# Changing a helical minibinder against a bacterial protein

The target was a bacterial putative restriction endonuclease domain-containing protein, or possibly one domain of it.

Target sequence: MITVEPITLNLKSVNLSDEQFYQLCHNNDDWRIEQNAEGELIIMPPIGAISGNRKSDLNGFVWLWNRQTKLGKVFSSSTIFTLPKRGKRSPDVAWIANERWEALPLEEQEKIARICPDFVIELRSRTDSLSQLQAKMQEYLDSGLRLGWLIDPISQQVAIYRQNQEVEIVSLPTTLSGESVLPGFTLELPIF

Starting binder, 64 residues: NEEEDRRERKYYARERIKLLKEILEDVAEDYEENGDGDEEAVEDFLKVLLQIYRTIRRILRKAQ

The two are predicted to dock like this:
């Protein structure tokens, strides 16, 4: 059993290019590497198998809905998005409406897209800080996210993030709705 | 068991130090391109180096 703490490096005074950041992530794909809005680099260990299975299932449900509706593109946790400030984030699940994705230059589609998803899911693992994930969700909102779910198996809750609204907390088990963002999508979540 | 845990800690320590070395190279490159001759840039660069050094020390200590 591995217990590896995340590393946070304060690189606020350093301007890593998009190419440098991409290469850093590509060369070290066993680590989950992100940058927050303030330019701090966050290096997280690989997730455990149970979190891997849960993230795969979540992605699959959104993917299946999107396969039927064809309204956008679904992205896995290996995808990095550059947000308006300095954020470079990898949501566990992301969805972007077709018109926004298709407007991106091909270069961005092939590497790191400069776009905030319309919808994200973040699944908290045992090694994840709740406050860091909450800050990540707020960064998505500040960047134009329309709907976000922070699923927390530790507290058995889901935090629902919407533009211009207080964060809504619901207890597991629950059924989540994609609302107007993912029309017709629902996700039943058990107690974890 | 204790020996298995120690091996894993040492493996991950080595991998994290490799990553920190690559970060250090990128930081140094940024300084060379953008900071040369600026006293504030030198201080910022040294702060980052110290942070990386302290992080490496912590990693090595925990891997024992």

The site included an N-terminal stretch of the target, with strand residues I7 to N10, and a helix bearing Q20, L24 and N27. Target W31, I33, L41 and I43 added nonpolar surface. The binder's first helix lay across the site, while its second followed the N-terminal stretch.

All structures and binding outcomes here came from computation, not experiment. Each mutant was built from and compared with the current lead, the best design up to that point.

## D26→Y

With D26→Y in the binder's first helix, the mutant came out far ahead in the prediction and became the current lead. Aspartate had only grazed target L16, Q20 and L24, whereas tyrosine rested against them. A larger, uncharged side chain probably suited this leucine-rich patch better than a carboxylate.

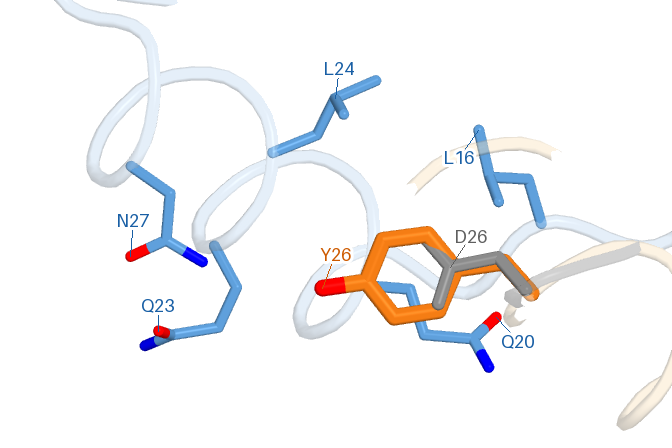
D26→Y near target L16, Q20 and L24, with the old side chain gray, the new one orange and target residues blue. The close-ups each come from a single predicted structure, whose polar contacts are dashed; a bond that most other predictions lack is treated as absent in the text.

## D44→E

The change D44→E, in the second helix, left predicted binding about the same and was not kept. Both acidic side chains touched target S13, so the extra length apparently offered little.

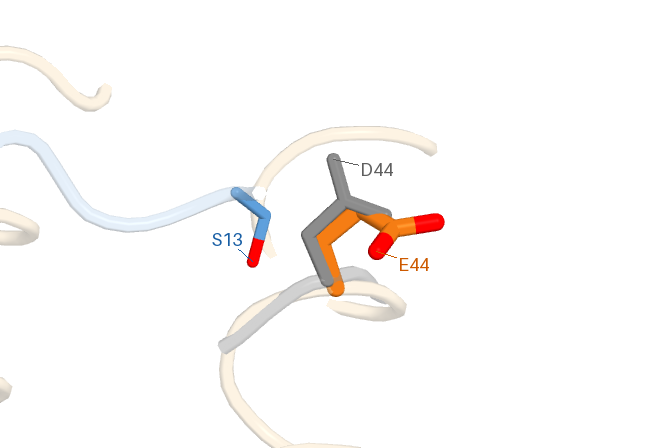
D44→E beside target S13.

## L19→V and Q51→K

Together, L19→V and Q51→K made a far poorer predicted binder. In the first helix, valine retained leucine's contacts with target N28, W31 and I43. In the second, lysine lay against target L9 but gave up glutamine's contact and backbone hydrogen bond with target N10. Either change could have contributed.

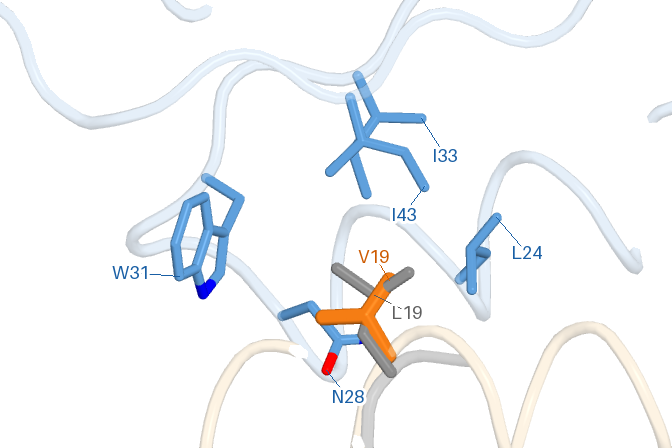
L19→V among target N28, W31 and I43.

## Q51→S

On its own, Q51→S underperformed in silico. Serine lost the hydrogen bond to the target's N10 backbone and only brushed target L9. It was probably too short to reach the strand as glutamine's amide had.

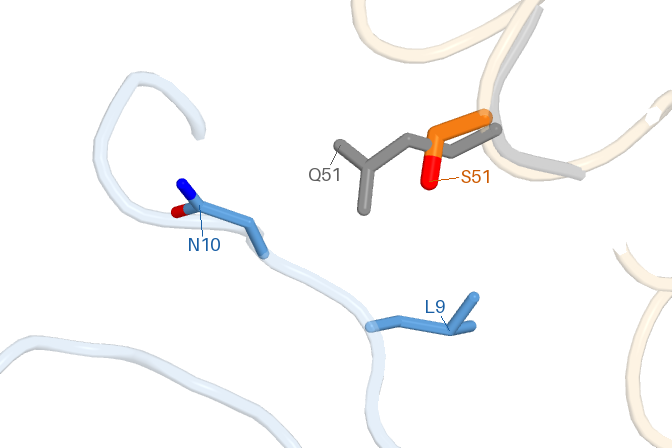
Q51→S beside target L9 and N10.

## I23→V and Q51→Y

The mutant combining I23→V and Q51→Y was less likely to bind, by the model. First-helix I23 had reached target L9, L24 and L41, but the smaller valine kept only L24. Tyrosine touched target L9 and N10 and moved the backbone hydrogen bond from N10 to T8. Thinner nonpolar packing, the shifted bond or both may have been responsible.

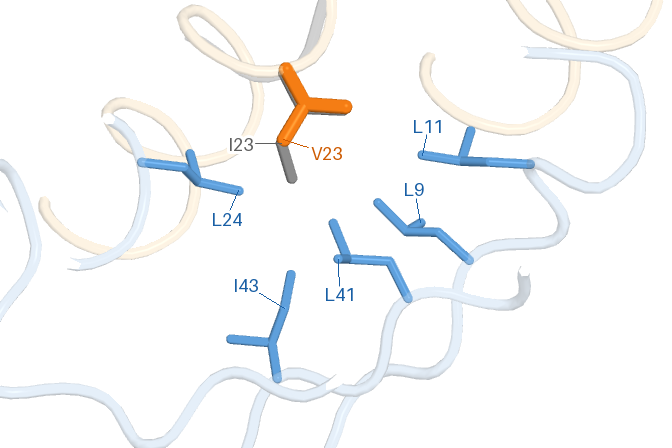
I23→V among target L9, L24 and L41.

## E15→I

E15→I, in the first helix, came out about level in the prediction and was set aside. Glutamate had skimmed target W31, while isoleucine settled against target D30 and W31. Binder K18 also gained hydrogen bonds to target N27 and N28. The added contacts brought no evident benefit.

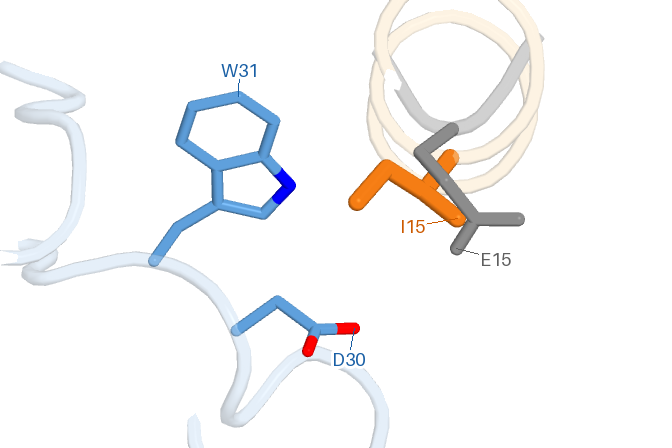
E15→I beside target D30 and W31.

## L19→I

L19→I outperformed the current lead in silico and was carried forward with Y26. Isoleucine met the same target residues as leucine, N28, W31 and I43, while binder L20 and Q51 gained contact with target L9. Branching closer to the backbone may have subtly improved how the helices sat.

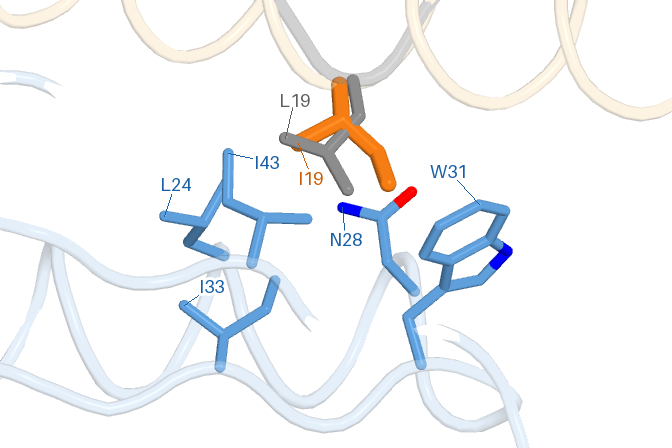
L19→I among target N28, W31 and I43.

## K18→I and I19→V

The neighbouring changes K18→I and I19→V were predicted to destabilize the complex greatly. Binder position 18 stayed at the fringe, near target N28. Valine at 19 kept target N28 but lost W31 and I43, and binder L20 parted from target L9. Lost nonpolar contact is a plausible cause, although valine was never tested alone.

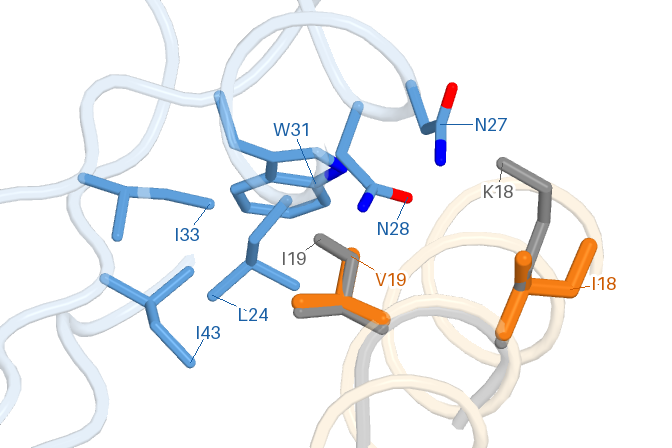
K18→I and I19→V near target N27, N28, W31 and I43.

## I19→F

I19→F fell far behind in the prediction. Phenylalanine reached target L24 and I33 but left W31, as did binder Y12. The hydrogen bond from binder E29 to target Q20 also disappeared, suggesting that accommodating the ring disturbed the fit along the helix.

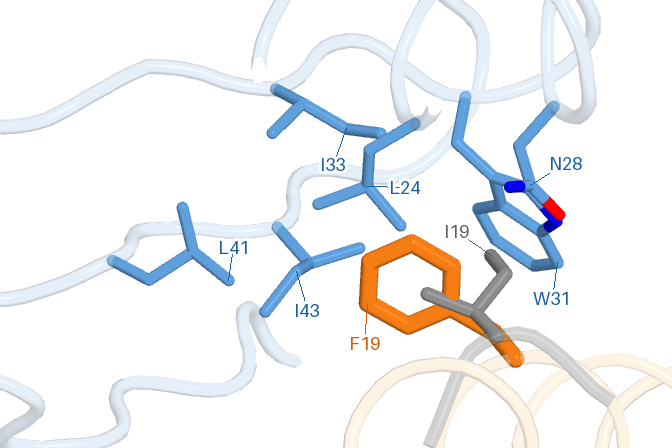
I19→F among target L24, W31, I33 and I43.

## I19→W

With I19→W, the mutant was a much poorer predicted binder. Tryptophan kept target N28, W31 and I43 and added I7, while binder Y26 lost target L24. These contacts hardly explain so large a drop, but both aromatic replacements may have been too bulky for the space.

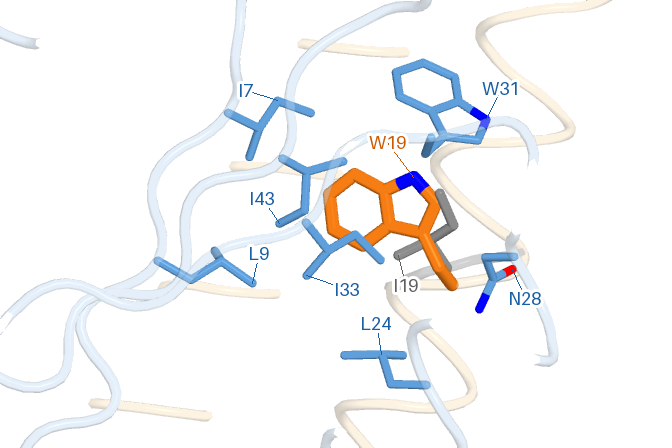
I19→W among target I7, N28, W31 and I43.

## R16→Q and I52→F

R16→Q and I52→F were jointly predicted to stabilize the complex, and both entered the current lead. In the first helix, glutamine let go of target V4 but preserved arginine's contacts with I7 and W31 and its hydrogen bond to the E5 backbone. In the second, phenylalanine lay against target L9, which isoleucine had scarcely reached. Binder L20 also gained target I7. Fuller coverage of the nonpolar strand may have helped, but neither change was isolated.

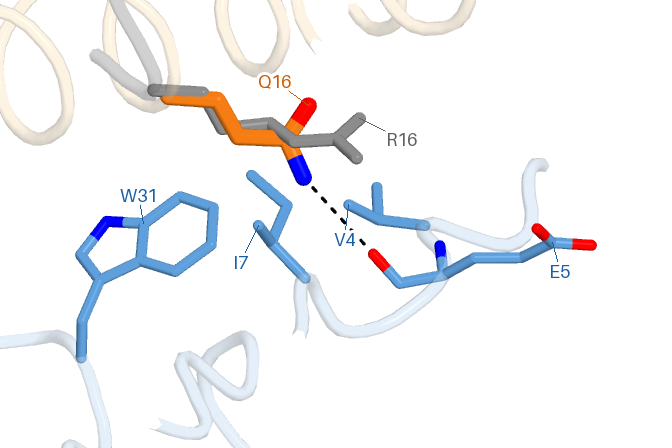
R16→Q near target V4, E5, I7 and W31.

## I59→F

Late in the second helix, I59→F made binding less likely, by the model. Both side chains rested on target I7, so the contacts do not explain the decline.

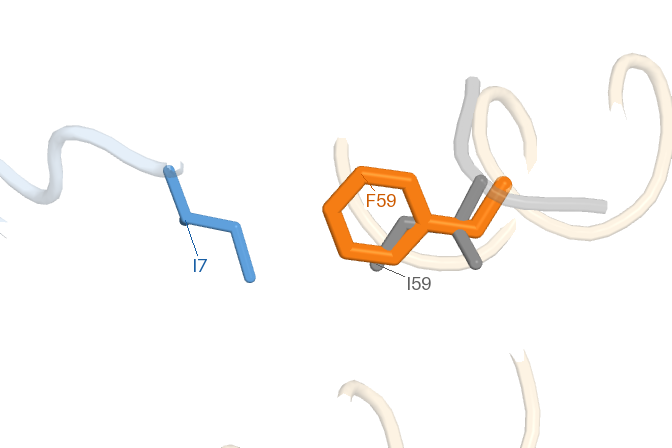
I59→F beside target I7.

## N34→F

N34→F, toward the end of the first helix, underperformed in silico. Asparagine had lightly touched target N15, whereas phenylalanine found no lasting partner. Binder Y31 and V48 gained target V14, but binder D30 lost its packing against V14 and N15 and its bond to the N15 backbone. The cost may therefore have been indirect.

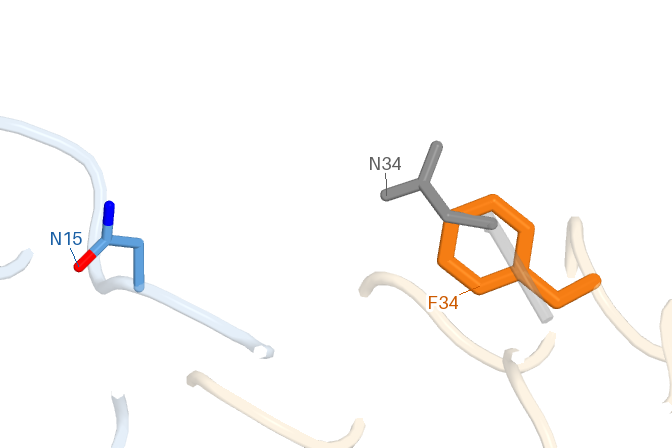
N34→F near target N15.

## Y26→I

Y26→I roughly matched the current lead in the prediction, and tyrosine stayed. Isoleucine covered target L16 and Q20 as tyrosine had, though binder E29 lost its hydrogen bond to Q20. This suggests that position 26 needed nonpolar bulk more than an aromatic ring specifically.

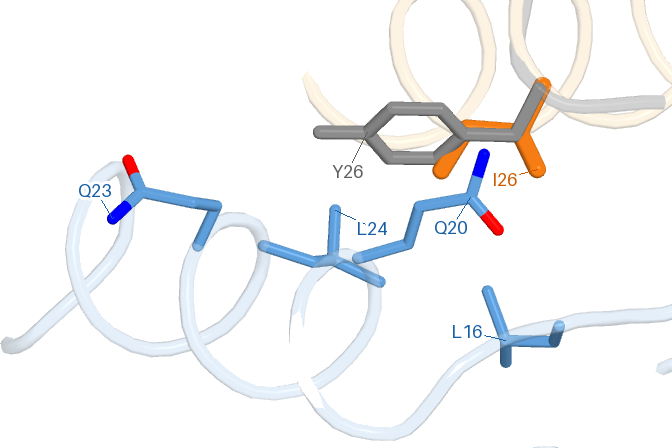
Y26→I near target L16 and Q20.

## E8→D and L20→F

The first-helix pair E8→D and L20→F was far less likely to bind, by the model. Aspartate preserved the contact with target I2, and phenylalanine added target I43 to leucine's I7 and L9. However, binder Q16 lost its bond to the target's E5 backbone, and binder I23 lost target L9. The ring may have displaced its neighbours, although the two changes cannot be separated.

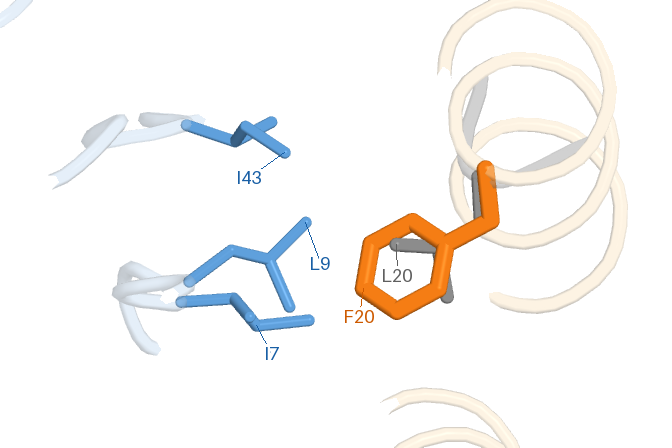
L20→F among target I7, L9 and I43.

## Q16→F and N34→S

Combining Q16→F with N34→S put the mutant far behind in the prediction. Phenylalanine touched target I7, L9 and I43 but left W31, and its side chain could not hydrogen-bond to the E5 backbone. Serine lost asparagine's faint contact with target N15. Binder L20 and I23 also lost target I7 and L9, respectively. The missing backbone bond is a plausible cause, but an unproven one.

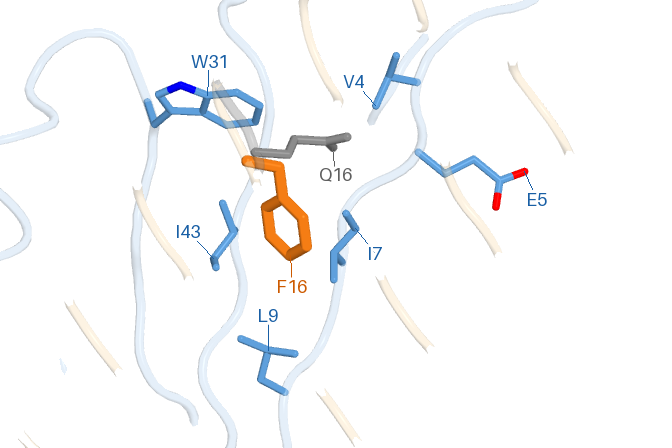
Q16→F near target E5, I7, L9, W31 and I43.

## D30→N

D30→N, in the binder's first helix, made little difference in silico and was not adopted. Asparagine kept the hydrogen bond to the target's N15 backbone but shed aspartate's other contacts with V14 and N15. It bonded to target Q20 while binder E29 stopped doing so, and gains and losses may have balanced.

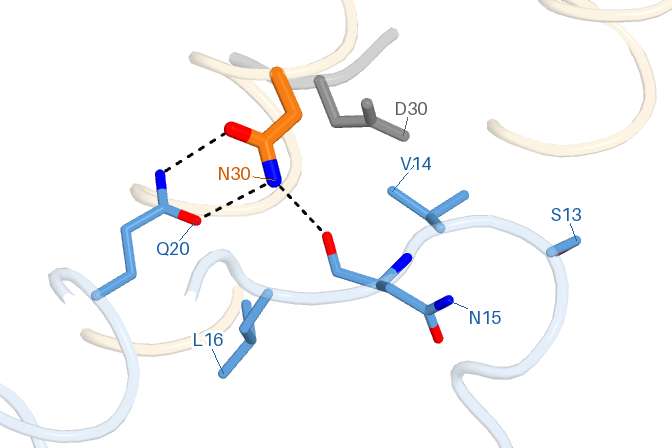
D30→N near target V14, N15 and Q20.

## The final design

The best design carried D26→Y, L19→I, R16→Q and I52→F. It was a far better predicted binder than the start, with a confidently modelled interface.

Final sequence: NEEEDRRERKYYAREQIKILKEILEYVAEDYEENGDGDEEAVEDFLKVLLQFYRTIRRILRKAQ

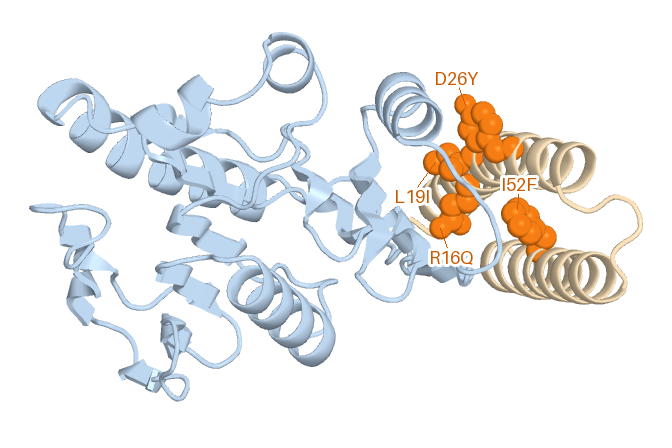
The final complex, with the target pale blue, the binder pale orange and the changed side chains as orange spheres.

## What this target wants from a binder

The predictions favored a nonpolar core of well-matched side chains. On the binder's first helix, I19 met target W31 and I43, L20 met I7 and L9, and I23 met L9, L24 and L41. Binder position 26 suited tyrosine or isoleucine against target L16 and Q20. From the second helix, F52, T55 and I59 covered target L9 and I7.

They also favored polar side chains able to reach the target's backbone: binder Q16 to target E5, Q51 to N10, and aspartate or asparagine at 30 to N15. Every mutant that lost one of these bonds was a poorer predicted binder, though often with a second change present.

By the model, the clearest things to avoid were aromatic residues at binder position 19, phenylalanine at 34 or 59, and serine at 51. Valine at 19 or 23 and phenylalanine at 16 or 20 were suspect, but were tested only in pairs. Added contacts alone did not reliably improve predicted binding.